The target is a bacterial RsbT co-antagonist protein RsbRD N-terminal domain-containing protein.

Target sequence: MSSEERYGSLFRRAFEVLHGGQTEEEPVYRQAGETLEEFLARSRREALVPVLQALEGATPPQGLEEVHRLLLQAIRHAIEADAALVSQVRAYGCGDFQASMAHSQRVAELVAEGARLDRRLILALEERERQAPGTLASLGLAGLLPDRPGGHDSEEEE

Starting binder: MSEAMRELLAEMKEAIERFAKALEELKEEVEEAGGSSGHQFYVDNVQTVLNKYKARYERLKAEA

The two are predicted to dock like this:
């Protein structure tokens, strides 16, 4: 596997975990006393941490330095959001309402920032694809970015 | 105890309102980003947590 194919595989896996929803209750084993919410957040974080570490050690292909940095930021925000969610659930279970509320606020803020980063990432990928057609295919992302069809062009044509 | 409890309940209520506002802003950002399953996971979990807090606030208020 070439280094570009390896990079594309890592990029695609991270992108899919960020956008594809929760990691299911597959091989990651649930800890005793862990609530479902804790387990799902921890499982997602455990899927993201190795990808973050691999991407931090990787050199992005030429021209992808910006999308690389944006992906790292989005992954870091998602990992922090998952950690904050676990902390929230644990604080709630212990009756520490002030800590629980602080963690809940942090989750909402991190995820909102994450959504903005994901939007910037998608725009940066689209711009790079316009400048260098074939970029999305090289990352294994062909068909993963929604084609934002001119949904307005049909509606605007009274 | 009553004064301290009133202060705690007031802080909880204000935090719940601030959090509910943040959740509405989160929903708007997720909608603008296309409503991916990954973002929806967080929205659903944050909404569930908010609902549990509201219930606990009401229970604590009723017991005070």

All structures and outcomes here are computed predictions; none comes from a binding experiment.

Round 1. The binder's Tyr42, on helix 2, hydrogen-bonds to target Arg44 and Asp82 and rests against Arg44 and Val111. What does p.Tyr42Trp do?

Result: Predicted binding is weaker, and the variant cannot be placed reliably on the target. Tryptophan is bulkier and lacks the hydroxyl, so it may suit this partly polar site poorly.

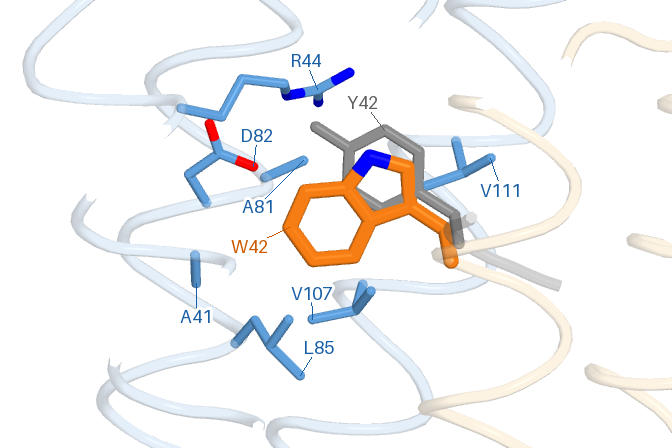
The p.Tyr42Trp swap, with the old side chain gray, the new one orange, and target residues including Arg44, Asp82 and Val111 blue. Each close-up shows one of several predicted models, with close polar atoms joined by dashes; a bond that most other predictions lack is treated as absent in the text.

Round 2. On binder helix 1, Glu29 lies against target Ala112 and Arg116, forming a salt bridge with the arginine. How does p.Glu29Ala fare?

Result: Predicted affinity is far higher, and this becomes the running best. Ala29 touches both residues without the salt bridge. A small, helix-favoring side chain probably fits here well enough to outweigh the lost charge pair.

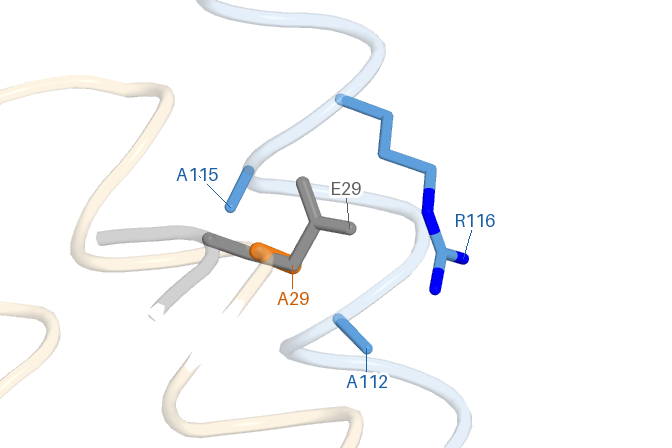
The p.Glu29Ala swap beside target Ala112, Ala115 and Arg116.

Round 3. Binder Phe41, on helix 2, contacts target Glu37, Leu40 and Leu85. What follows from p.Phe41Ile?

Result: The design ranks far lower and has no dependable bound arrangement. Isoleucine is also hydrophobic, but its shorter, branched shape likely cannot cover the surface that the ring does.

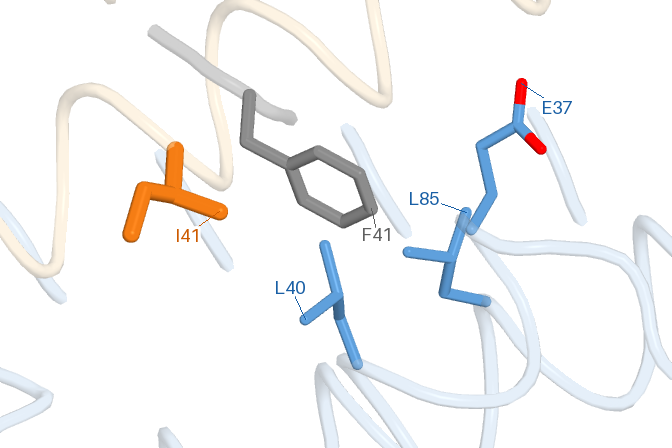
The p.Phe41Ile swap with target Glu37, Leu40 and Leu85.

Round 4. Glu25, on binder helix 1, only grazes target Arg116. What is the effect of p.Glu25Trp?

Result: The swap is predicted to diminish binding sharply, and the binder's placement becomes uncertain. The faint original contact does not explain so large a loss.

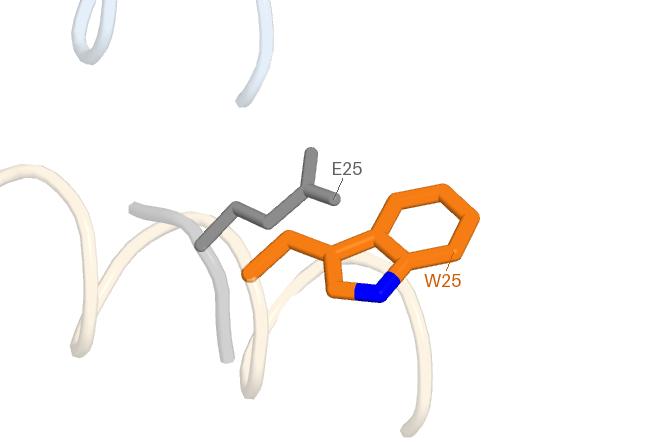
The p.Glu25Trp swap, with no target residue near enough to draw.

Round 5. In the running best, Tyr42 hydrogen-bonds to target Arg44 and Asp82 and leans on Arg44, Leu85 and Val111. How does p.Tyr42Phe compare?

Result: Predicted binding is far weaker, with no trustworthy model of the complex. Only the hydroxyl is removed, which suggests that its hydrogen bonding helps anchor the binder.

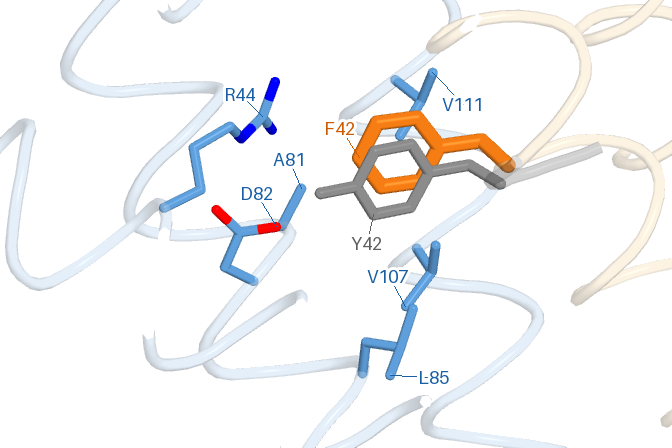
The p.Tyr42Phe variant laid onto the earlier design's pose, near target Arg44, Asp82 and Leu85.

Round 6. Ser37, at the start of binder helix 2, brushes Gly20 in a target loop. What happens with p.Ser37Pro?

Result: The variant ranks higher and becomes the running best. Pro37 makes no lasting target contact, so the benefit may be internal: proline restricts the backbone and often suits the first turn of a helix.

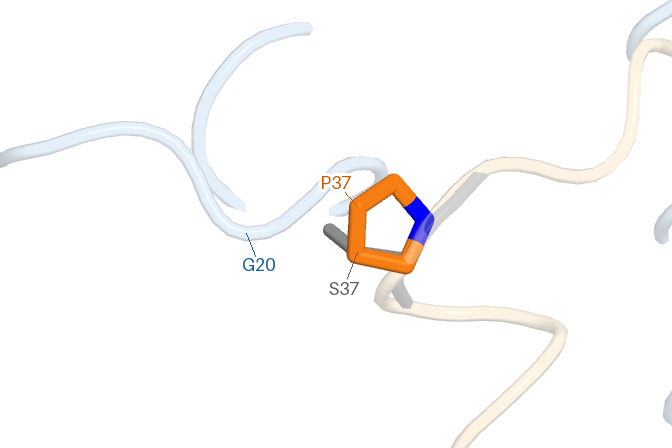
The p.Ser37Pro swap near target Gly20.

Round 7. Toward the far end of helix 2, binder Arg56 rests on target Phe97. Does p.Arg56Glu matter?

Result: Predicted affinity is about the same, and Arg56 stays. Glu56 has no consistent partner on the target, suggesting that this peripheral contact contributes little.

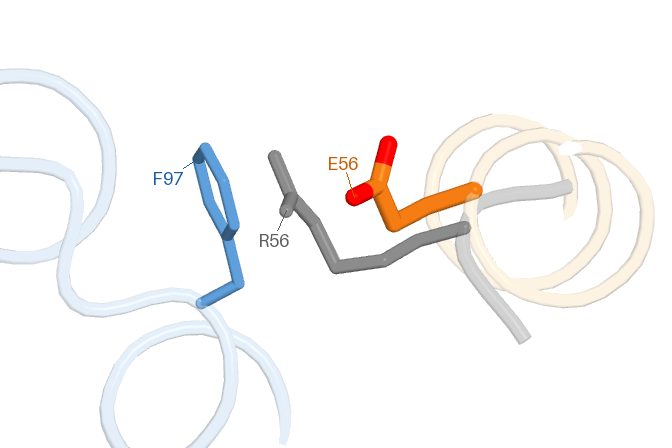
The p.Arg56Glu swap beside target Phe97.

Round 8. Binder Gly38, early in helix 2, makes only glancing contact with target His19. What does p.Gly38Met bring?

Result: It is predicted to boost binding and joins the running best. Met38 lies against target His19, Gly21 and Arg44, with a backbone-to-backbone hydrogen bond to His19. Binder Tyr42 loses its contacts with target Arg44, and binder Val46 leaves target Val107. The added packing, and perhaps a steadier helix without glycine, apparently outweighs those losses.

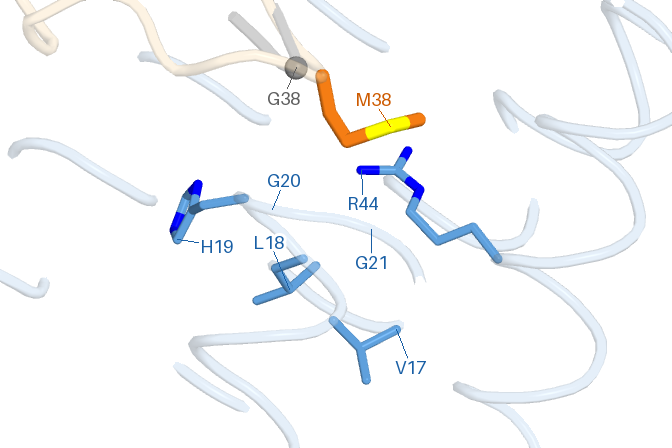
The p.Gly38Met swap with target Leu18, His19, Gly21 and Arg44.

Round 9. Midway along helix 2, binder Asn45 touches target Leu85. Where does p.Asn45His rank?

Result: It ranks about level with the running best and is not kept. His45 contacts target Glu37 and Leu85 and hydrogen-bonds to Gln88. Other hydrogen bonds appear, but binder Phe19, Leu26 and Val49 lose some packing, so the changes may cancel.

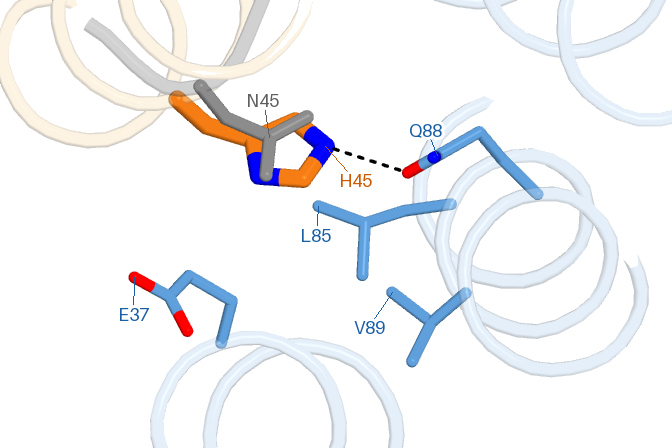
The p.Asn45His swap among target Glu37, Leu85, Gln88 and Val89.

Round 10. The binder's Phe41 sits against target Glu37, Leu40 and Leu85. What comes of p.Phe41Glu?

Result: Predicted affinity is much lower. Glu41 trades that packing for a salt bridge with target Arg44, which binder Tyr42 also touches again. A charge pair seems a poor replacement for a ring covering the leucines.

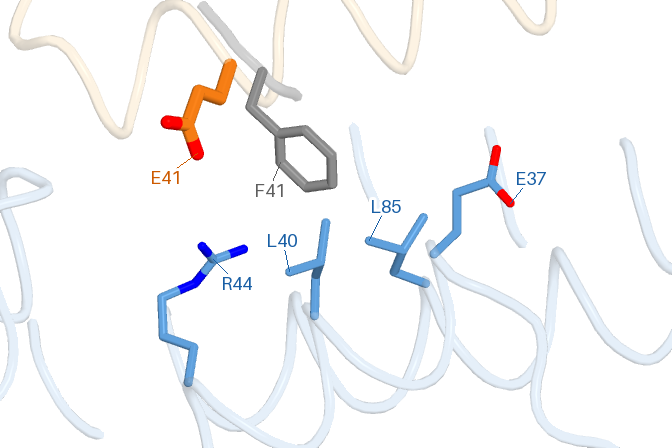
The p.Phe41Glu swap with target Glu37, Leu40, Arg44 and Leu85.

Round 11. With binder Phe41 still on target Glu37, Leu40 and Leu85, how does p.Phe41Asn do?

Result: It ranks far lower, and no bound position emerges with confidence. Asparagine is neutral, but probably too small and polar to stand in for the ring.

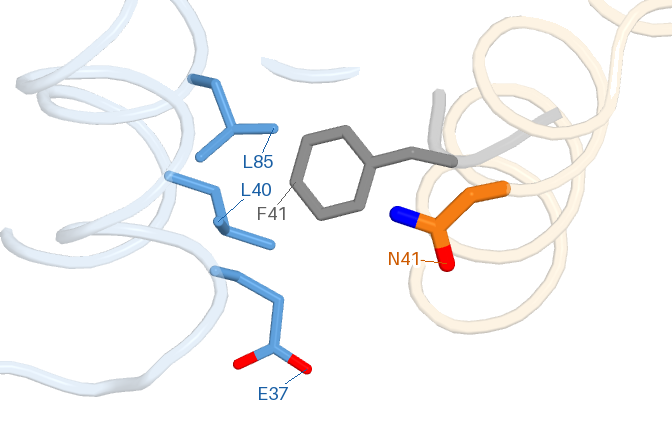
The p.Phe41Asn variant overlaid on the earlier design's pose, with target Glu37, Leu40 and Leu85.

Round 12. Val46, on binder helix 2, now contacts target Ala108. What does p.Val46Ile change?

Result: Predicted binding is weaker. Ile46 meets target Val107 instead, and binder His39 and Tyr53 gain contacts, while binder Leu26, Asn45 and Val49 part from target Ala108, Leu85 and Ser104, respectively. The extra bulk may nudge a close-fitting interface out of place.

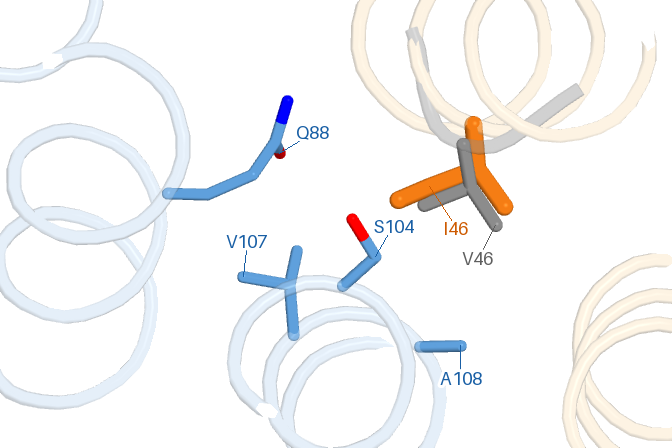
The p.Val46Ile swap near target Ser104, Val107 and Ala108.

Round 13. Binder His39, on helix 2, touches target Ala115 and hydrogen-bonds to Asp118. How does p.His39Tyr turn out?

Result: Predicted binding is essentially unchanged, so His39 remains. Tyr39 keeps both interactions and reaches target Val111. Binder Tyr42 regains target Arg44, but binder Met38 loses that residue and its backbone hydrogen bond to target His19, plausibly an even exchange.

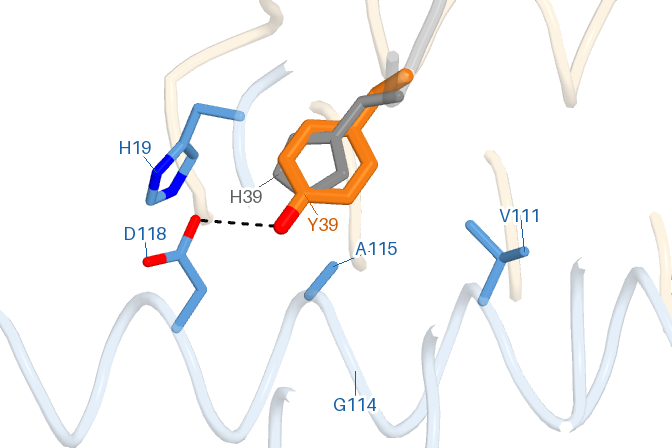
The p.His39Tyr swap with target His19, Val111, Ala115 and Asp118.

Round 14. On helix 1, binder Ala22 scarcely reaches target Gln105 and Ala108. What does p.Ala22Ser do?

Result: The ranking hardly moves, and the swap is not carried forward. Ser22 hydrogen-bonds to target Gln105, a gain that may be offset by the cost of drawing a hydroxyl out of water.

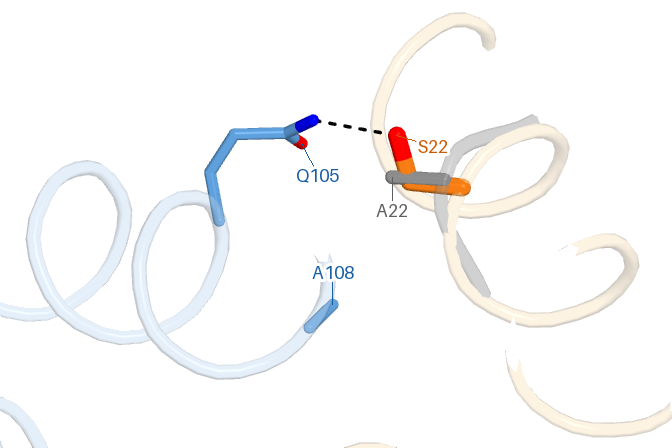
The p.Ala22Ser swap beside target Gln105 and Ala108.

Round 15. Ser36, in the binder's loop, contacts target His19, while binder Arg56 lies on target Phe97. What happens when p.Ser36Asn and p.Arg56Asn are combined?

Result: The pair is predicted to diminish binding greatly. Asn36 keeps target His19 and hydrogen-bonds to Asp118, while binder Asn56 has no stable contact. Binder Met38 loses both its packing and its hydrogen bond with target His19. Since position 56 tolerates glutamate, a disturbed loop is the likelier cause, though neither swap is tested alone.

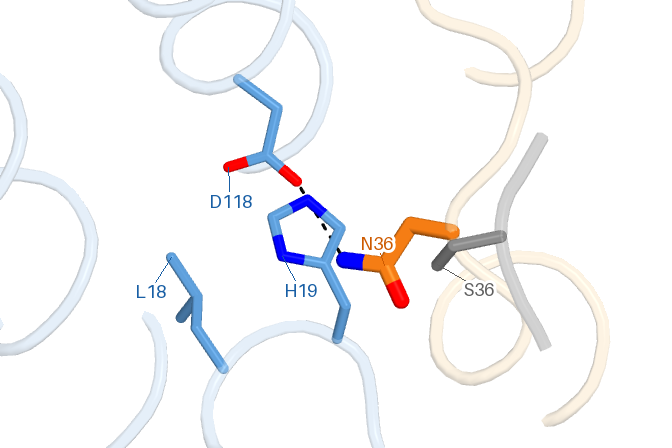
The p.Ser36Asn swap with target Leu18, His19 and Asp118.

Round 16. Binder Phe41 covers target Glu37, Leu40 and Leu85, and binder Val49, further along helix 2, meets target Gln88 and Ser104. How do p.Phe41Lys and p.Val49Ser fare together?

Result: Predicted affinity is far lower. Lys41 finds no steady partner, Ser49 only skims the valine's former neighbors, and binder Met38 loses its hydrogen bond to target His19. The drop fits the other replacements of Phe41, although Ser49 may share responsibility.

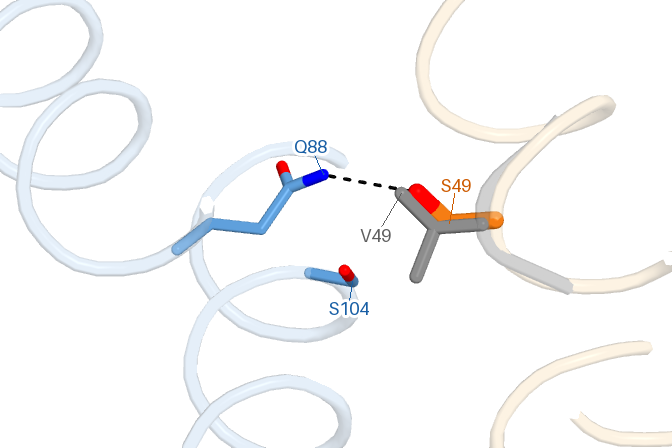
The p.Val49Ser swap near target Gln88 and Ser104.

Round 17. Binder Pro37 lightly touches target His19, and binder His39 engages target Ala115 and Asp118. What is the outcome of p.Pro37Lys with p.His39Tyr?

Result: The design ranks about the same, leaving the running best in place. Lys37 holds no persistent target contact, and Tyr39 repeats the exchange seen in round 13. Proline therefore seems dispensable, at least alongside Tyr39.

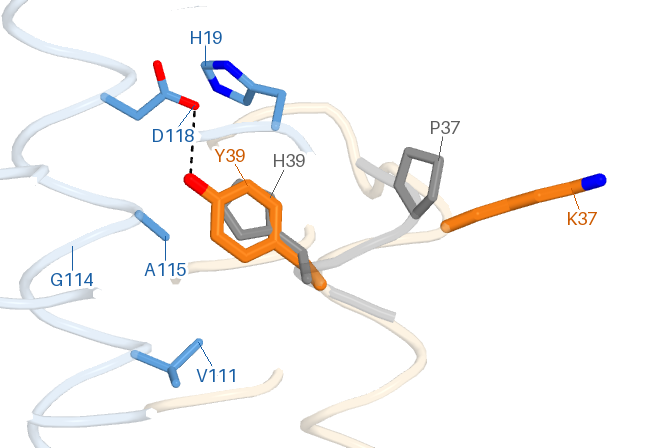
The p.His39Tyr and p.Pro37Lys swaps with target His19, Val111, Ala115 and Asp118.

Round 18. Phe19, on binder helix 1, rests against target Met101, Ser104 and Gln105, and binder Val49 against target Gln88 and Ser104. What do p.Phe19Leu and p.Val49Asn do together?

Result: Predicted binding is stronger, and both enter the running best. Leu19 touches target Ser104 and makes a backbone hydrogen bond to Gln105, while binder Asn49 hydrogen-bonds to target Gln88 and Ser104. Binder Met12 now meets target Met101, and binder Asn45 and Tyr53 hydrogen-bond to target Glu37 and Gln88, respectively. The polar groups may be better matched, but neither swap can be credited alone.

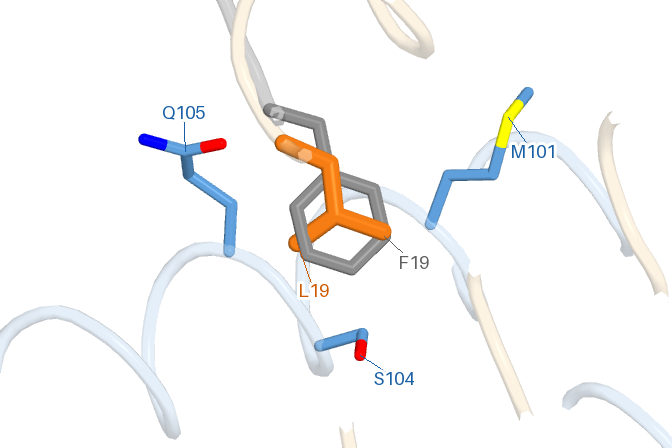
The p.Phe19Leu swap beside target Met101, Ser104 and Gln105.

Round 19. Binder Asn49 now hydrogen-bonds to target Gln88 and Ser104. How does p.Asn49Met compare?

Result: Predicted affinity holds roughly steady, and Asn49 is retained. Met49 lies against target Gln88 and Tyr92, while binder Asn45 and Tyr53 take up hydrogen bonds to target Gln88 and Ser104, respectively. New packing and these neighbors appear to compensate for the lost amide.

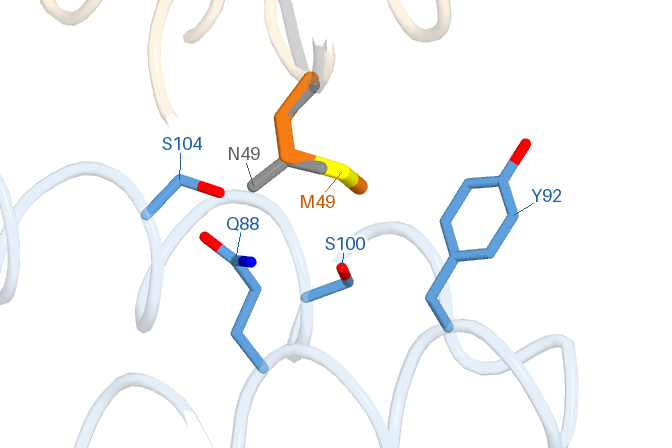
The p.Asn49Met swap among target Gln88, Tyr92, Ser100 and Ser104.

The best design overall comes from round 18 and carries p.Phe19Leu, p.Glu29Ala, p.Ser37Pro, p.Gly38Met and p.Val49Asn. It ranks far higher than the start, and its interface is predicted with confidence.

Final binder: MSEAMRELLAEMKEAIERLAKALEELKEAVEEAGGSPMHQFYVDNVQTNLNKYKARYERLKAEA

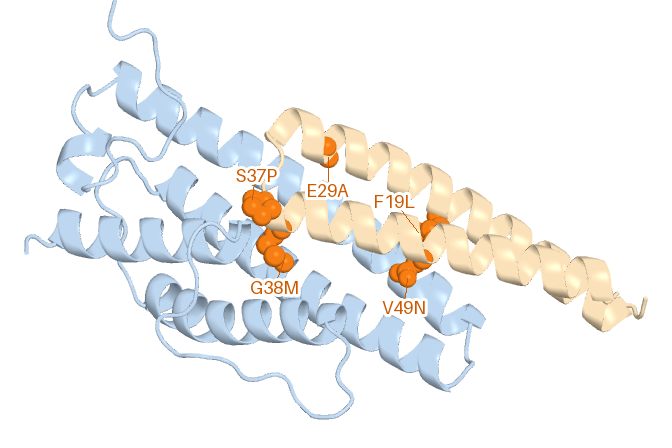
The whole final complex, with the target pale blue, the binder pale orange and side chains that differ from the start as orange spheres.

The predictions favor a binder anchored by two aromatic residues on helix 2: phenylalanine at 41, covering target Leu40 and Leu85, and tyrosine at 42, hydrogen-bonding to target Asp82 while lying against Leu85, Val107 and Val111. They prefer compact side chains facing target Ala108 and Ala112, namely valine at binder position 46 and alanine at 29. Near target His19, they favor methionine over glycine at binder position 38 and proline over serine at 37.

Leucine at binder position 19 is favored together with asparagine or methionine at 49. Histidine and tyrosine serve about equally at 39, both bonding to target Asp118, and binder positions 22, 45 and 56 tolerate the single swaps tried. The changes to avoid in the binder, by these predictions, are replacing Phe41 or Tyr42, enlarging Val46 to isoleucine, placing tryptophan at 25, and combining asparagines at 36 and 56.